# Reading an antibody interface on PemK

The antibody Fv in this post covers a patch of the growth inhibitor PemK, from the Rhizobium/Agrobacterium group, where two strands and the short loop between them lie beside a helix. The surface mixes hydrophobic side chains, exposed backbone and charges of both signs. All structures and outcomes here are computed rather than measured, so even plausible binding effects remain predictions.

The target sequence: MNYPDPVPGLVIRFDYLWDIDHQKGLSTSNKERPCAIVLYTKATNKTLVVPISHSYPEPGQEDYSLEIPPEICAEICLDNDRNWVRVSEVNEFEWPSPELRPRPEDPSRVDYGMVPEAFFLEIRKRLADAVAQHRLGRTKR

The starting antibody: VH: QVQLVQSGAEVKKPGSSVKVSCKASGYTFTDYYISWVRQAPGQGLEWIGGIDPKSGETNYNAKFQGRVTITVDKSTTTAYMELSSLRSEDTAVYFCARGYDSNHPLAMGVWGQGTTVTVSS VL: DIQMTQSPSSLSASVGDRVTITCKASQSILDNLAWYQQKPGKAPKFLIYAAFLRGSGVPDRFSGSGSGTDFTLTISSLQPEDFATYFCQQFYTYTATFGQGTKLEIK

Folding the sequences together gives this model.
Amino acid sequence: MNYPDPVPGLVIRFDYLWDIDHQKGLSTSNKERPCAIVLYTKATNKTLVVPISHSYPEPGQEDYSLEIPPEICAEICLDNDRNWVRVSEVNEFEWPSPELRPRPEDPSRVDYGMVPEAFFLEIRKRLADAVAQHRLGRTKR
Amino acid sequence: QVQLVQSGAEVKKPGSSVKVSCKASGYTFTDYYISWVRQAPGQGLEWIGGIDPKSGETNYNAKFQGRVTITVDKSTTTAYMELSSLRSEDTAVYFCARGYDSNHPLAMGVWGQGTTVTVSS
Amino acid sequence: DIQMTQSPSSLSASVGDRVTITCKASQSILDNLAWYQQKPGKAPKFLIYAAFLRGSGVPDRFSGSGSGTDFTLTISSLQPEDFATYFCQQFYTYTATFGQGTKLEIK
């Protein structure tokens, strides 16, 4: 398996562990999902990802979810459902990791492609707001 | 509170060595990278090197490779930086700094107060 | 080594002014940039992580932007305590490197 270079804005298929499940003592998830890379550091290979979900934001969580426009979903080959980036939590890991998964639609790849720059800047803005409000959960994988 | 407390000022002659200490408190010492940074009078900041206290692995700026040794003592939660073959241009304030978090060790979140090292004949 | 070049080297401003300081990397560092504030005789103080994330306790008048090679620190409304020297620093590679500093002085 050849892994792509990890860069901010790349969407990957990842075995993401939700913060609430990690707090319950779980070390694995029951579902792989698309995740967007928000930070990569070459010195340590540390990578931070935010999860993408089909779930409509819970009441009070709308400011920490960013709906991905359908044209962007199509461009990066996400499904035809609605998708939200959750910026209230991250998984942190060293690239590459066992949690990277082949795409079911294209098993030779672990990535969906790059989100457009303007949309990635909106993800960054929402993430920065979450950090400033001490609302960012971190899970080390 | 997280705190890094360094040893006192040193006056050294050219050709000698200096060993500066950095006592950490208020956090789990082995979870965070420790860097050493220096600042010559009126000058900018220069990274010297650092150490992962858990593994003991070190990284050094090539400029100092061969003259610097960074160590830790886990039992006293203290990091040390020893610089040998001192020259007048090594006159500077030397800082220890802890990584901002365990994932980004080279972003320096907490700093010691600094130790002035003066090298003069 | 990745060279970090700040501009301007110094600037004068008044309380209430909006100030921008730039930092350029000699090659892409992605978002791996930190900003520090240093007052005379003191250790640097951490301000911005990962180009845009404010450190704990840092006032919201401080913001960071940019990626790749070009980065900006903005202070939206200067306060008297903001007159200091500001440094950028890349942490993309193990040999951390700093910009030469920008001295912000009261006009």
């Amino acid at each position: 398996m050849n892994y792509p270079d990890p860069v901010p804005g790349l969407v990957i298929r990842f075995d993401y562990l939700w913060d609430i499940d990690h707090q319950k003592g779980l070390s694995t998830s029951n579902k792989e999902r698309p995740c967007a890379i928000v930070l990569y550091t070459k010195a340590t290979n540390k990578t931070l990802v935010v999860p993408i979900s089909h779930s409509y934001p819970e009441p009070g969580q709308e400011d920490y979810s960013l709906e991905i426009p359908p044209e962007i979903c199509a461009e990066i080959c996400l499904d035809n459902d609605r998708n939200w980036v959750r910026v209230s939590e991250v998984n942190e890991f060293e690239w590459p990791s066992p949690e990277l998964r082949p795409r079911p639609e294209d098993p030779s790849r672990v990535d969906y492609g790059m989100v457009p720059e303007a949309f990635f800047l909106e993800i960054r803005k929402r993430l920065a707001d979450a950090v400033a409000q001490h609302r960012l959960g971190r899970t080390k994988r | 509170q997280v705190q890094l407390v360094q040893s006192g000022a040193e006056v050294k002659k050219p050709g000698s060595s200096v060993k500066v200490s950095c006592k950490a408190s208020g956090y789990t010492f082995t979870d965070y990278y420790i860097s050493w940074v220096r600042q010559a009078p009126g000058q900018g900041l220069e990274w010297i090197g650092g150490i992962d206290p858990k593994s003991g692995e070190t990284n050094y700026n090539a400029k100092f490779q061969g003259r610097v040794t960074i160590t830790v003592d886990k039992s006293t939660t203290t990091a040390y930086m020893e610089l040998s073959s001192l020259r007048s241009e090594d006159t500077a304030v030397y800082f220890c700094a802890r990584g901002y978090d365990s994932n980004h060790p080279l972003a320096m979140g907490v700093w010691g107060q600094g130790t002035t090292v003066t090298v003069s004949s | 080594d990745i060279q970090m070049t700040q501009s301007p080297s110094s600037l004068s401003a008044s309380v209430g002014d909006r100030v921008t300081i730039t930092c350029k990397a000699s090659q892409s560092i992605l978002d791996n940039l930190a900003w520090y504030q240093q007052k005379p005789g003191k250790a640097p103080k951490f301000l911005i992580y990962a180009a845009f994330l404010r450190g704990s306790g840092v006032p919201d008048r401080f913001s960071g932007s940019g990626s790749g090679t070009d980065f900006t620190l903005t202070i939206s409304s200067l306060q008297p305590e903001d007159f200091a020297t500001y440094f950028c620093q890349q942490f993309y590679t193990y040999t951390a490197t700093f910009g030469q500093g920008t001295k912000l002085e009261i006009k």

Numbering runs sequentially along each chain instead of following an antibody scheme. Antibody residues are labelled heavy or light, and all others belong to PemK.

At the start, CDR-L1 and CDR-L3 meet the target's strand and loop from Y40 to A43, while CDR-L2 lies against the helix from R124 to V131. CDR-H3 reaches L39, T44, L48, E92 and R138. Each mutant is built on, and compared with, the current lead, meaning the best design so far.

## CDR-L1 and CDR-L2 along the strand and helix

The first mutant combines light N32H with light L53E, and the modelled interface deteriorates sharply. In the current lead, light N32 in CDR-L1 hydrogen-bonds to the backbone of Y40 and to T41, against which it also rests. Light L53 in CDR-L2 covers L127, A128 and V131.

Histidine changes the size and bonding geometry at one site, and glutamate brings a charge to a hydrophobic patch at the other. Either could be responsible, and the mutant cannot be placed reliably enough to read its contacts.

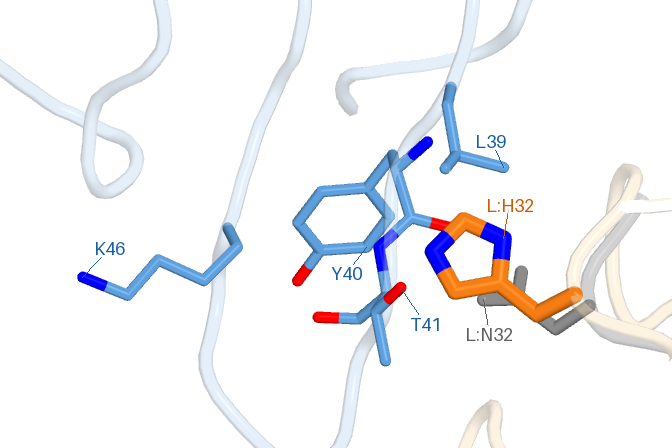
Light N32H is laid onto the earlier design's pose near target L39, Y40, T41 and K46, with the old side chain gray, the new one orange and target residues blue. Dashes in these pictures mark polar contacts in a single prediction; the description keeps to bonds found in a majority of the models.

Light F52E brings a large predicted loss. This CDR-L2 phenylalanine lies across R124, L127 and A128 on the helix. A glutamate might look like a partner for the arginine, but the model finds no dependable arrangement for the mutant. The ring's broad nonpolar face probably matters more here than a possible charge pair.

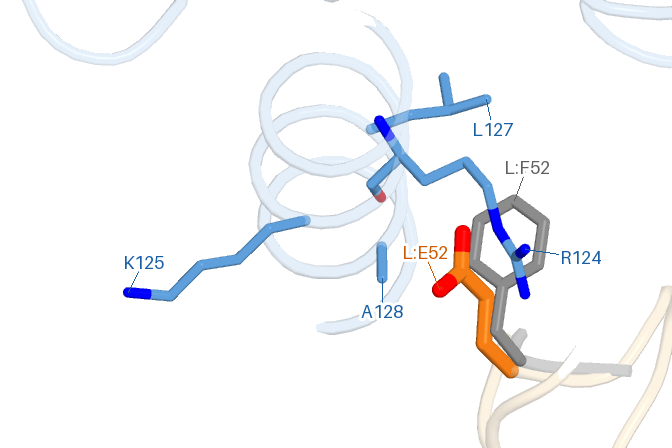
Light F52E is overlaid on the earlier pose beside target R124, K125, L127 and A128.

With light N32W alone, predicted affinity falls steeply. The placement is again uncertain, so the explanation rests on what is removed: a small amide bonded to T41 and the backbone of Y40. Tryptophan is likely too bulky for that spot and poorly shaped to reproduce those bonds.

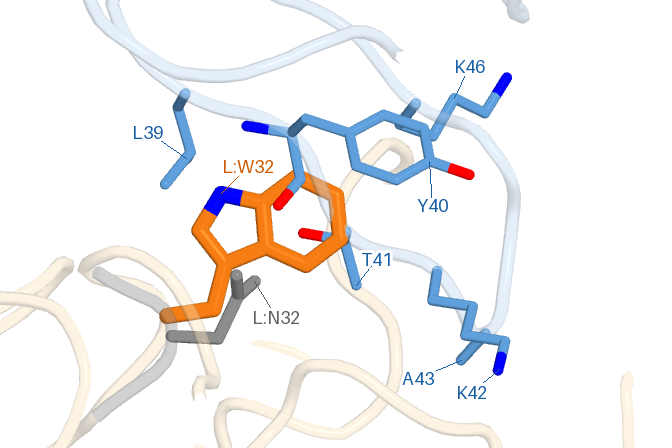
Light N32W is superimposed on the earlier pose, with target L39 through A43 and K46.

Pairing heavy L106F with light L53F is expected to hurt. In CDR-H3, heavy L106 only grazes A43, and phenylalanine makes fuller contact there. On the helix, light F53 keeps L127 and A128 but gives up V131. The backbone hydrogen bond from framework residue light G66 to R124 also disappears. A poorer fit along the helix may outweigh the added loop contact, though the two replacements cannot be judged separately.

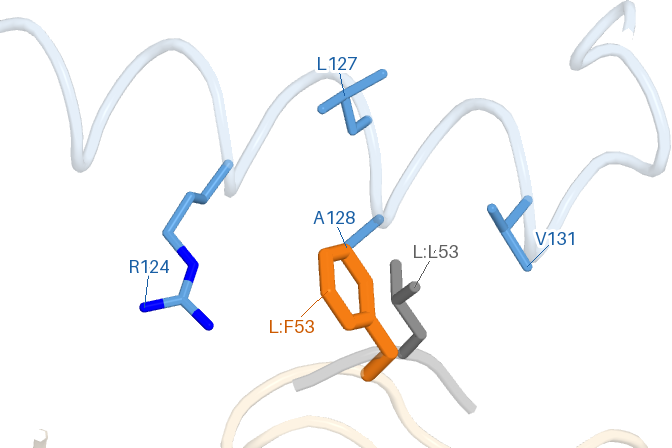
Light L53F is shown with target R124, L127, A128 and V131.

The predicted effect of light L30V is negative. This CDR-L1 leucine spans P8 and Y40, whereas the shorter valine reaches only P8. Nearby, light D31 loses its salt bridge to R124, and light N32 trades its hydrogen bond with T41 for one to the K42 backbone. Light F91 gains contact with T41, while heavy N103 loses its packing against E92. Leucine's reach may help seat the whole loop.

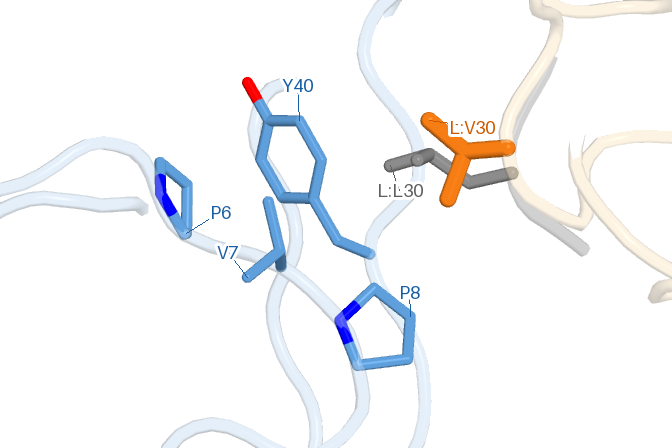
Light L30V appears beside target P6, V7, P8 and Y40.

Light R54E, in CDR-L2, gives a predicted loss. The arginine merely brushes V131 and A132, and the glutamate has no lasting contact with the target. However, light F52 also comes away from A128, which suggests that a peripheral residue can influence how its neighbours meet the helix. The starting antibody remains the current lead.

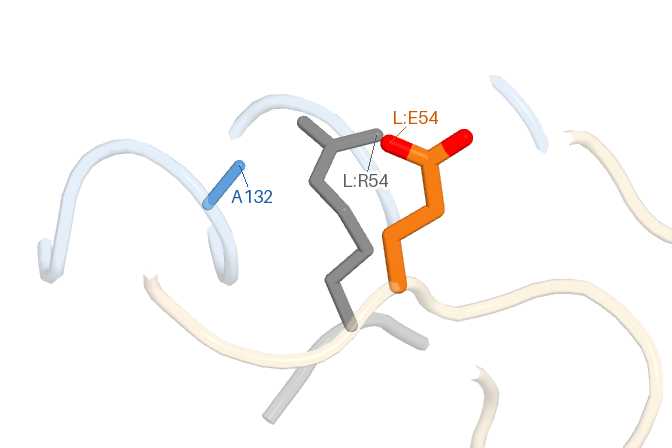
Light R54E is shown near target A132.

## CDR-L3, CDR-H3 and CDR-L1 around the target loop

With light A96L in CDR-L3, the modelled interface improves, and this mutant becomes the current lead. Neither alanine nor leucine holds a steady contact with PemK. Elsewhere, heavy L106 takes over from heavy P105 against T44, and the salt bridge from light D31 to R124 is lost. The larger side chain may adjust how the antibody's loops sit against each other, but the contacts alone do not explain the gain.

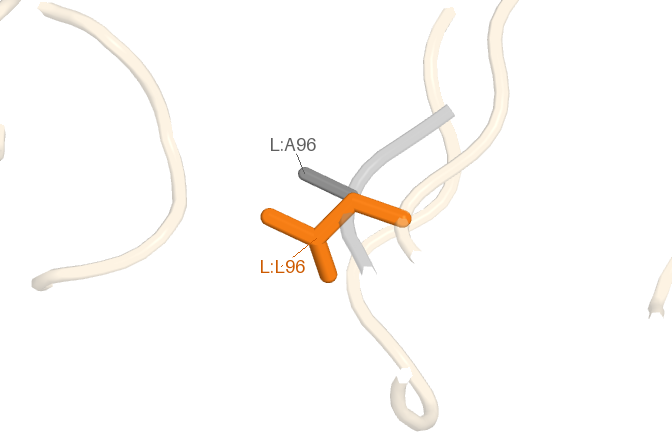
Light A96L is shown with no target residue close enough to draw.

Heavy N103K together with light D31S has a strongly negative predicted effect. In the current lead, heavy N103 in CDR-H3 rests against L48 and E92 and hydrogen-bonds to the latter. Lysine keeps only the packing against E92, forming no salt bridge despite the opposite charge. Light residue 31 makes only glancing contacts as either aspartate or serine. The visible losses are at heavy 103, although this mutant alone cannot assign the blame.

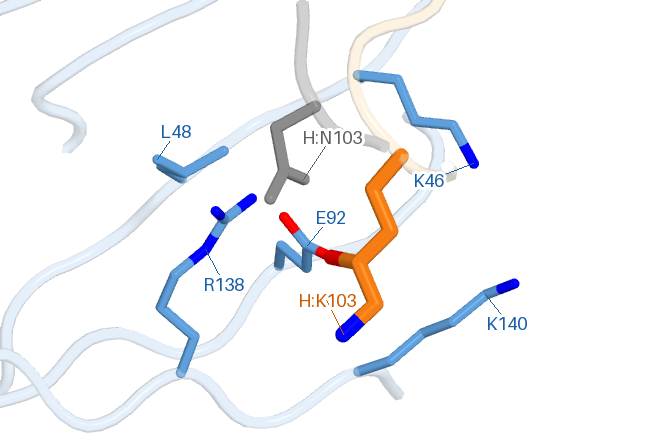
Heavy N103K is drawn among target K46, L48, E92, R138 and K140.

Predicted affinity falls with light N32D. The asparagine now hydrogen-bonds to the backbones of Y40 and K42 and leans on T41, and aspartate retains only the K42 bond. Light L30 also loses P8, and light Y92 loses its backbone bond to A43. The light D31 salt bridge returns and heavy P105 reclaims T44 from heavy L106, without making up the difference.

Aspartate has nearly the shape of asparagine, but its charged side chain cannot donate a hydrogen bond. Taken with the tryptophan result, this suggests that the site needs both small size and a donor.

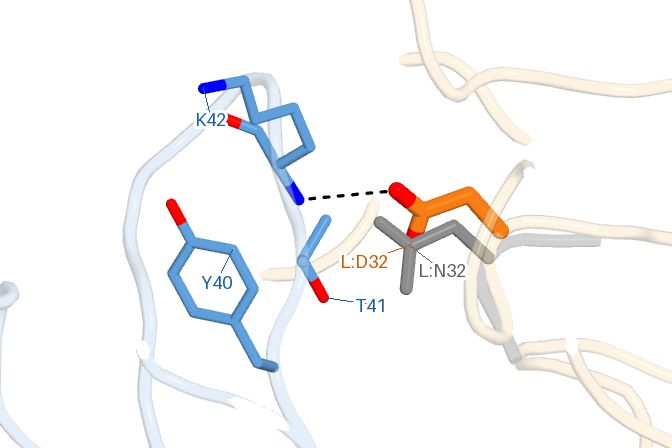
Light N32D sits alongside target Y40, T41 and K42.

Heavy L106S is expected to hurt badly. Leucine covers T44, while the small, polar serine makes no stable contact, and the antibody shifts on the target. Heavy H104 moves onto T44, heavy D101 switches its salt bridge from R138 to K46, and heavy N103 loses both its L48 contact and its hydrogen bond to E92. The leucine's nonpolar bulk seems to hold CDR-H3 in position.

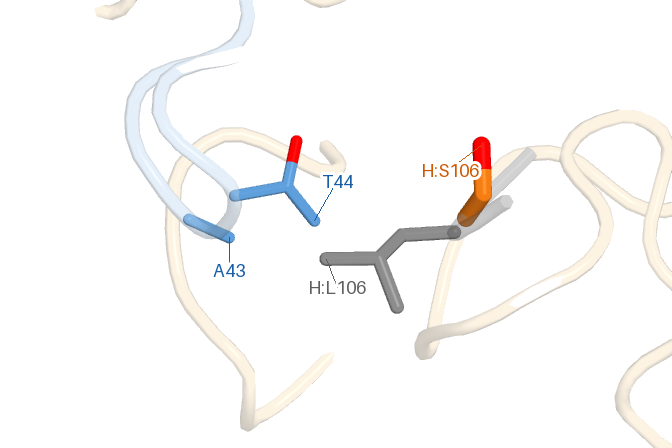
Heavy L106S is shown next to target A43 and T44.

## The flanks near E92 and P8

Combining heavy N103F with light D31S produces a predicted gain, and both replacements join light A96L in the current lead. Phenylalanine gives up the hydrogen bond to E92 but spreads across K46, T47, L48 and E92. Light S31 only skims L39 and R124.

The earlier lysine mutant has the same background and the same serine, so the gap between the two comes from heavy 103. Lysine and glutamate have nonpolar stems beneath their charged tips, and on the target these plausibly join L48 to form a platform for the ring. The serine's own contribution is unknown.

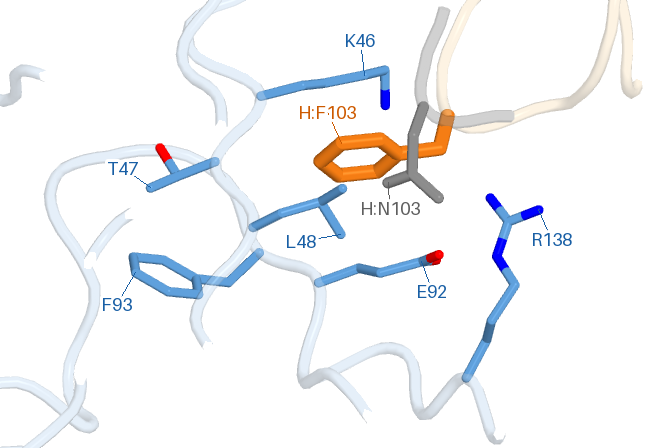
Heavy N103F is drawn with target K46, T47, L48, E92, F93 and R138.

Light L30K makes the modelled interface deteriorate. The lysine forms a salt bridge with D5, hydrogen-bonds to the P6 backbone and lies along V7 and P8. Farther away, heavy F103 reaches K140 and light Y49 bonds to R138. Yet the contact with Y40 is gone, just as it is with valine. Covering that tyrosine may be worth more than new polar bonds, which must compete with water.

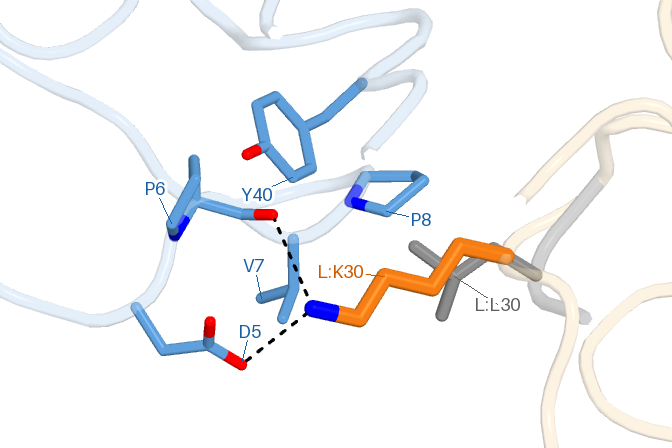
Light L30K appears with target D5, P6, V7, P8 and Y40.

For heavy F103D, the result is a predicted loss. Aspartate still touches L48 and E92 and gains a salt bridge to R138, but it leaves K46 and T47 and puts a negative charge close to E92. Meanwhile, contact with L39 passes from light A50 to heavy H104. Reduced coverage and charge repulsion are the likely costs, and neither charge tried at this position matches the neutral ring.

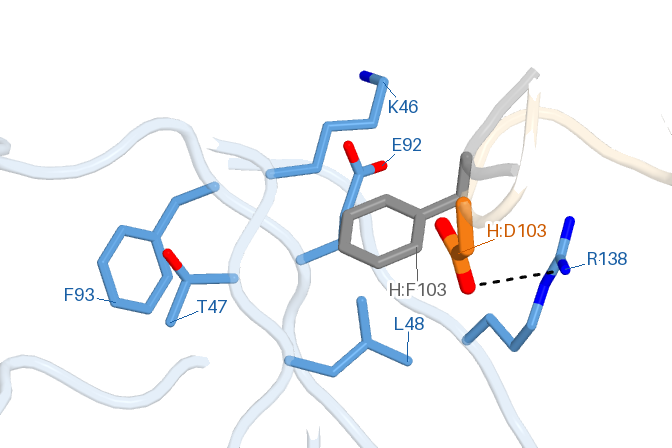
Heavy F103D is shown among target K46, T47, L48, E92, F93 and R138.

## CDR-L3 beside T41 and K42

Predicted affinity rises with light Y92N, which is carried into the current lead. The tyrosine lies against Y40, T41 and K42, and its backbone bonds to those of K42 and A43. Asparagine sheds that packing, keeps the backbone bond to A43 and uses its side chain to bond to the K42 backbone. Light F52 also gains contact with L39. An amide seems to suit this exposed stretch of backbone better than a large ring does.

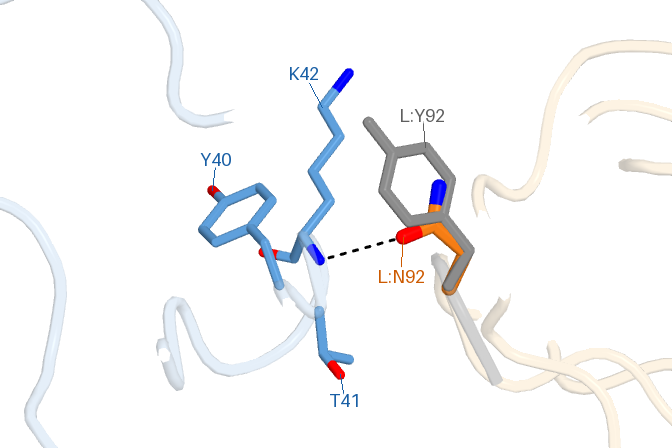
Light Y92N is drawn beside target Y40, T41 and K42.

Light N92Q leaves predicted affinity about level, so asparagine stays. Glutamine preserves the hydrogen bonds to the K42 and A43 backbones and adds some packing against K42. The amide appears to matter more than the length of the chain carrying it.

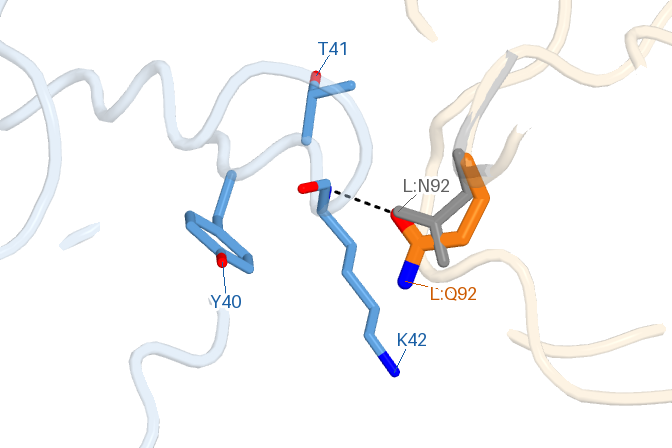
Light N92Q appears next to target Y40, T41 and K42.

The predicted effect of light F91Y is roughly neutral, and the current lead keeps its phenylalanine. That ring rests against T41, whereas tyrosine only lightly touches T41 and A43. The added hydroxyl finds no hydrogen bond on the target, and the looser contact seems to cost little.

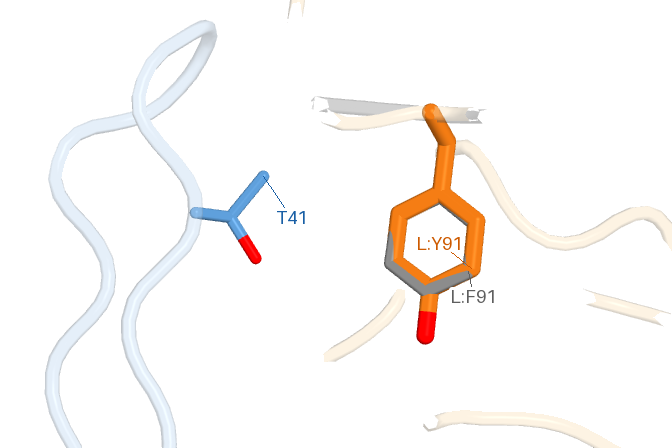
Light F91Y is shown with target T41.

## The interface as a whole

The best design overall carries heavy N103F with light D31S, Y92N and A96L. Its modelled interface is confidently placed, and its predicted gain over the start is large.

The final antibody: VH: QVQLVQSGAEVKKPGSSVKVSCKASGYTFTDYYISWVRQAPGQGLEWIGGIDPKSGETNYNAKFQGRVTITVDKSTTTAYMELSSLRSEDTAVYFCARGYDSFHPLAMGVWGQGTTVTVSS VL: DIQMTQSPSSLSASVGDRVTITCKASQSILSNLAWYQQKPGKAPKFLIYAAFLRGSGVPDRFSGSGSGTDFTLTISSLQPEDFATYFCQQFNTYTLTFGQGTKLEIK

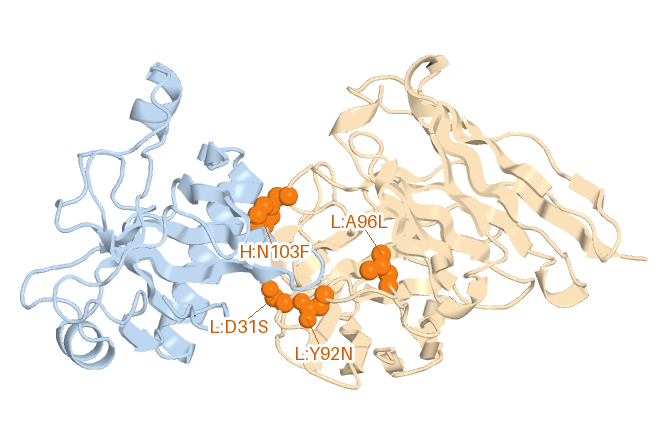
The final complex shows PemK in pale blue and the antibody in pale orange, with side chains that differ from the start as orange spheres.

On PemK's helix, the predictions favor hydrophobic cover. Light F52 lies across L39, R124, L127 and A128, with light L53 beside it on A128 and V131, and the light G66 backbone bonds to R124. Every mutant that puts glutamate into CDR-L2 fares worse, although light 53 is only ever changed alongside another position.

Along Y40 to A43, the predictions favor neutral amides that can bond to the target's backbone: asparagine at light 32, and asparagine or glutamine at light 92. A bulky ring or a negative charge at light 32 is best avoided. Around these polar contacts, leucine is preferred at light 30 to span P8 and Y40, and at heavy 106 to cover T44, and shortening either brings a predicted loss. Light 91 accepts phenylalanine or tyrosine, while leucine at light 96 appears to help indirectly.

Near K46 and E92, the predictions favor an aromatic ring at heavy 103 over either charge, with heavy D101 supplying the salt bridge to R138. Across this surface, they argue against giving up a well-fitted nonpolar side chain merely because an opposite charge lies within reach.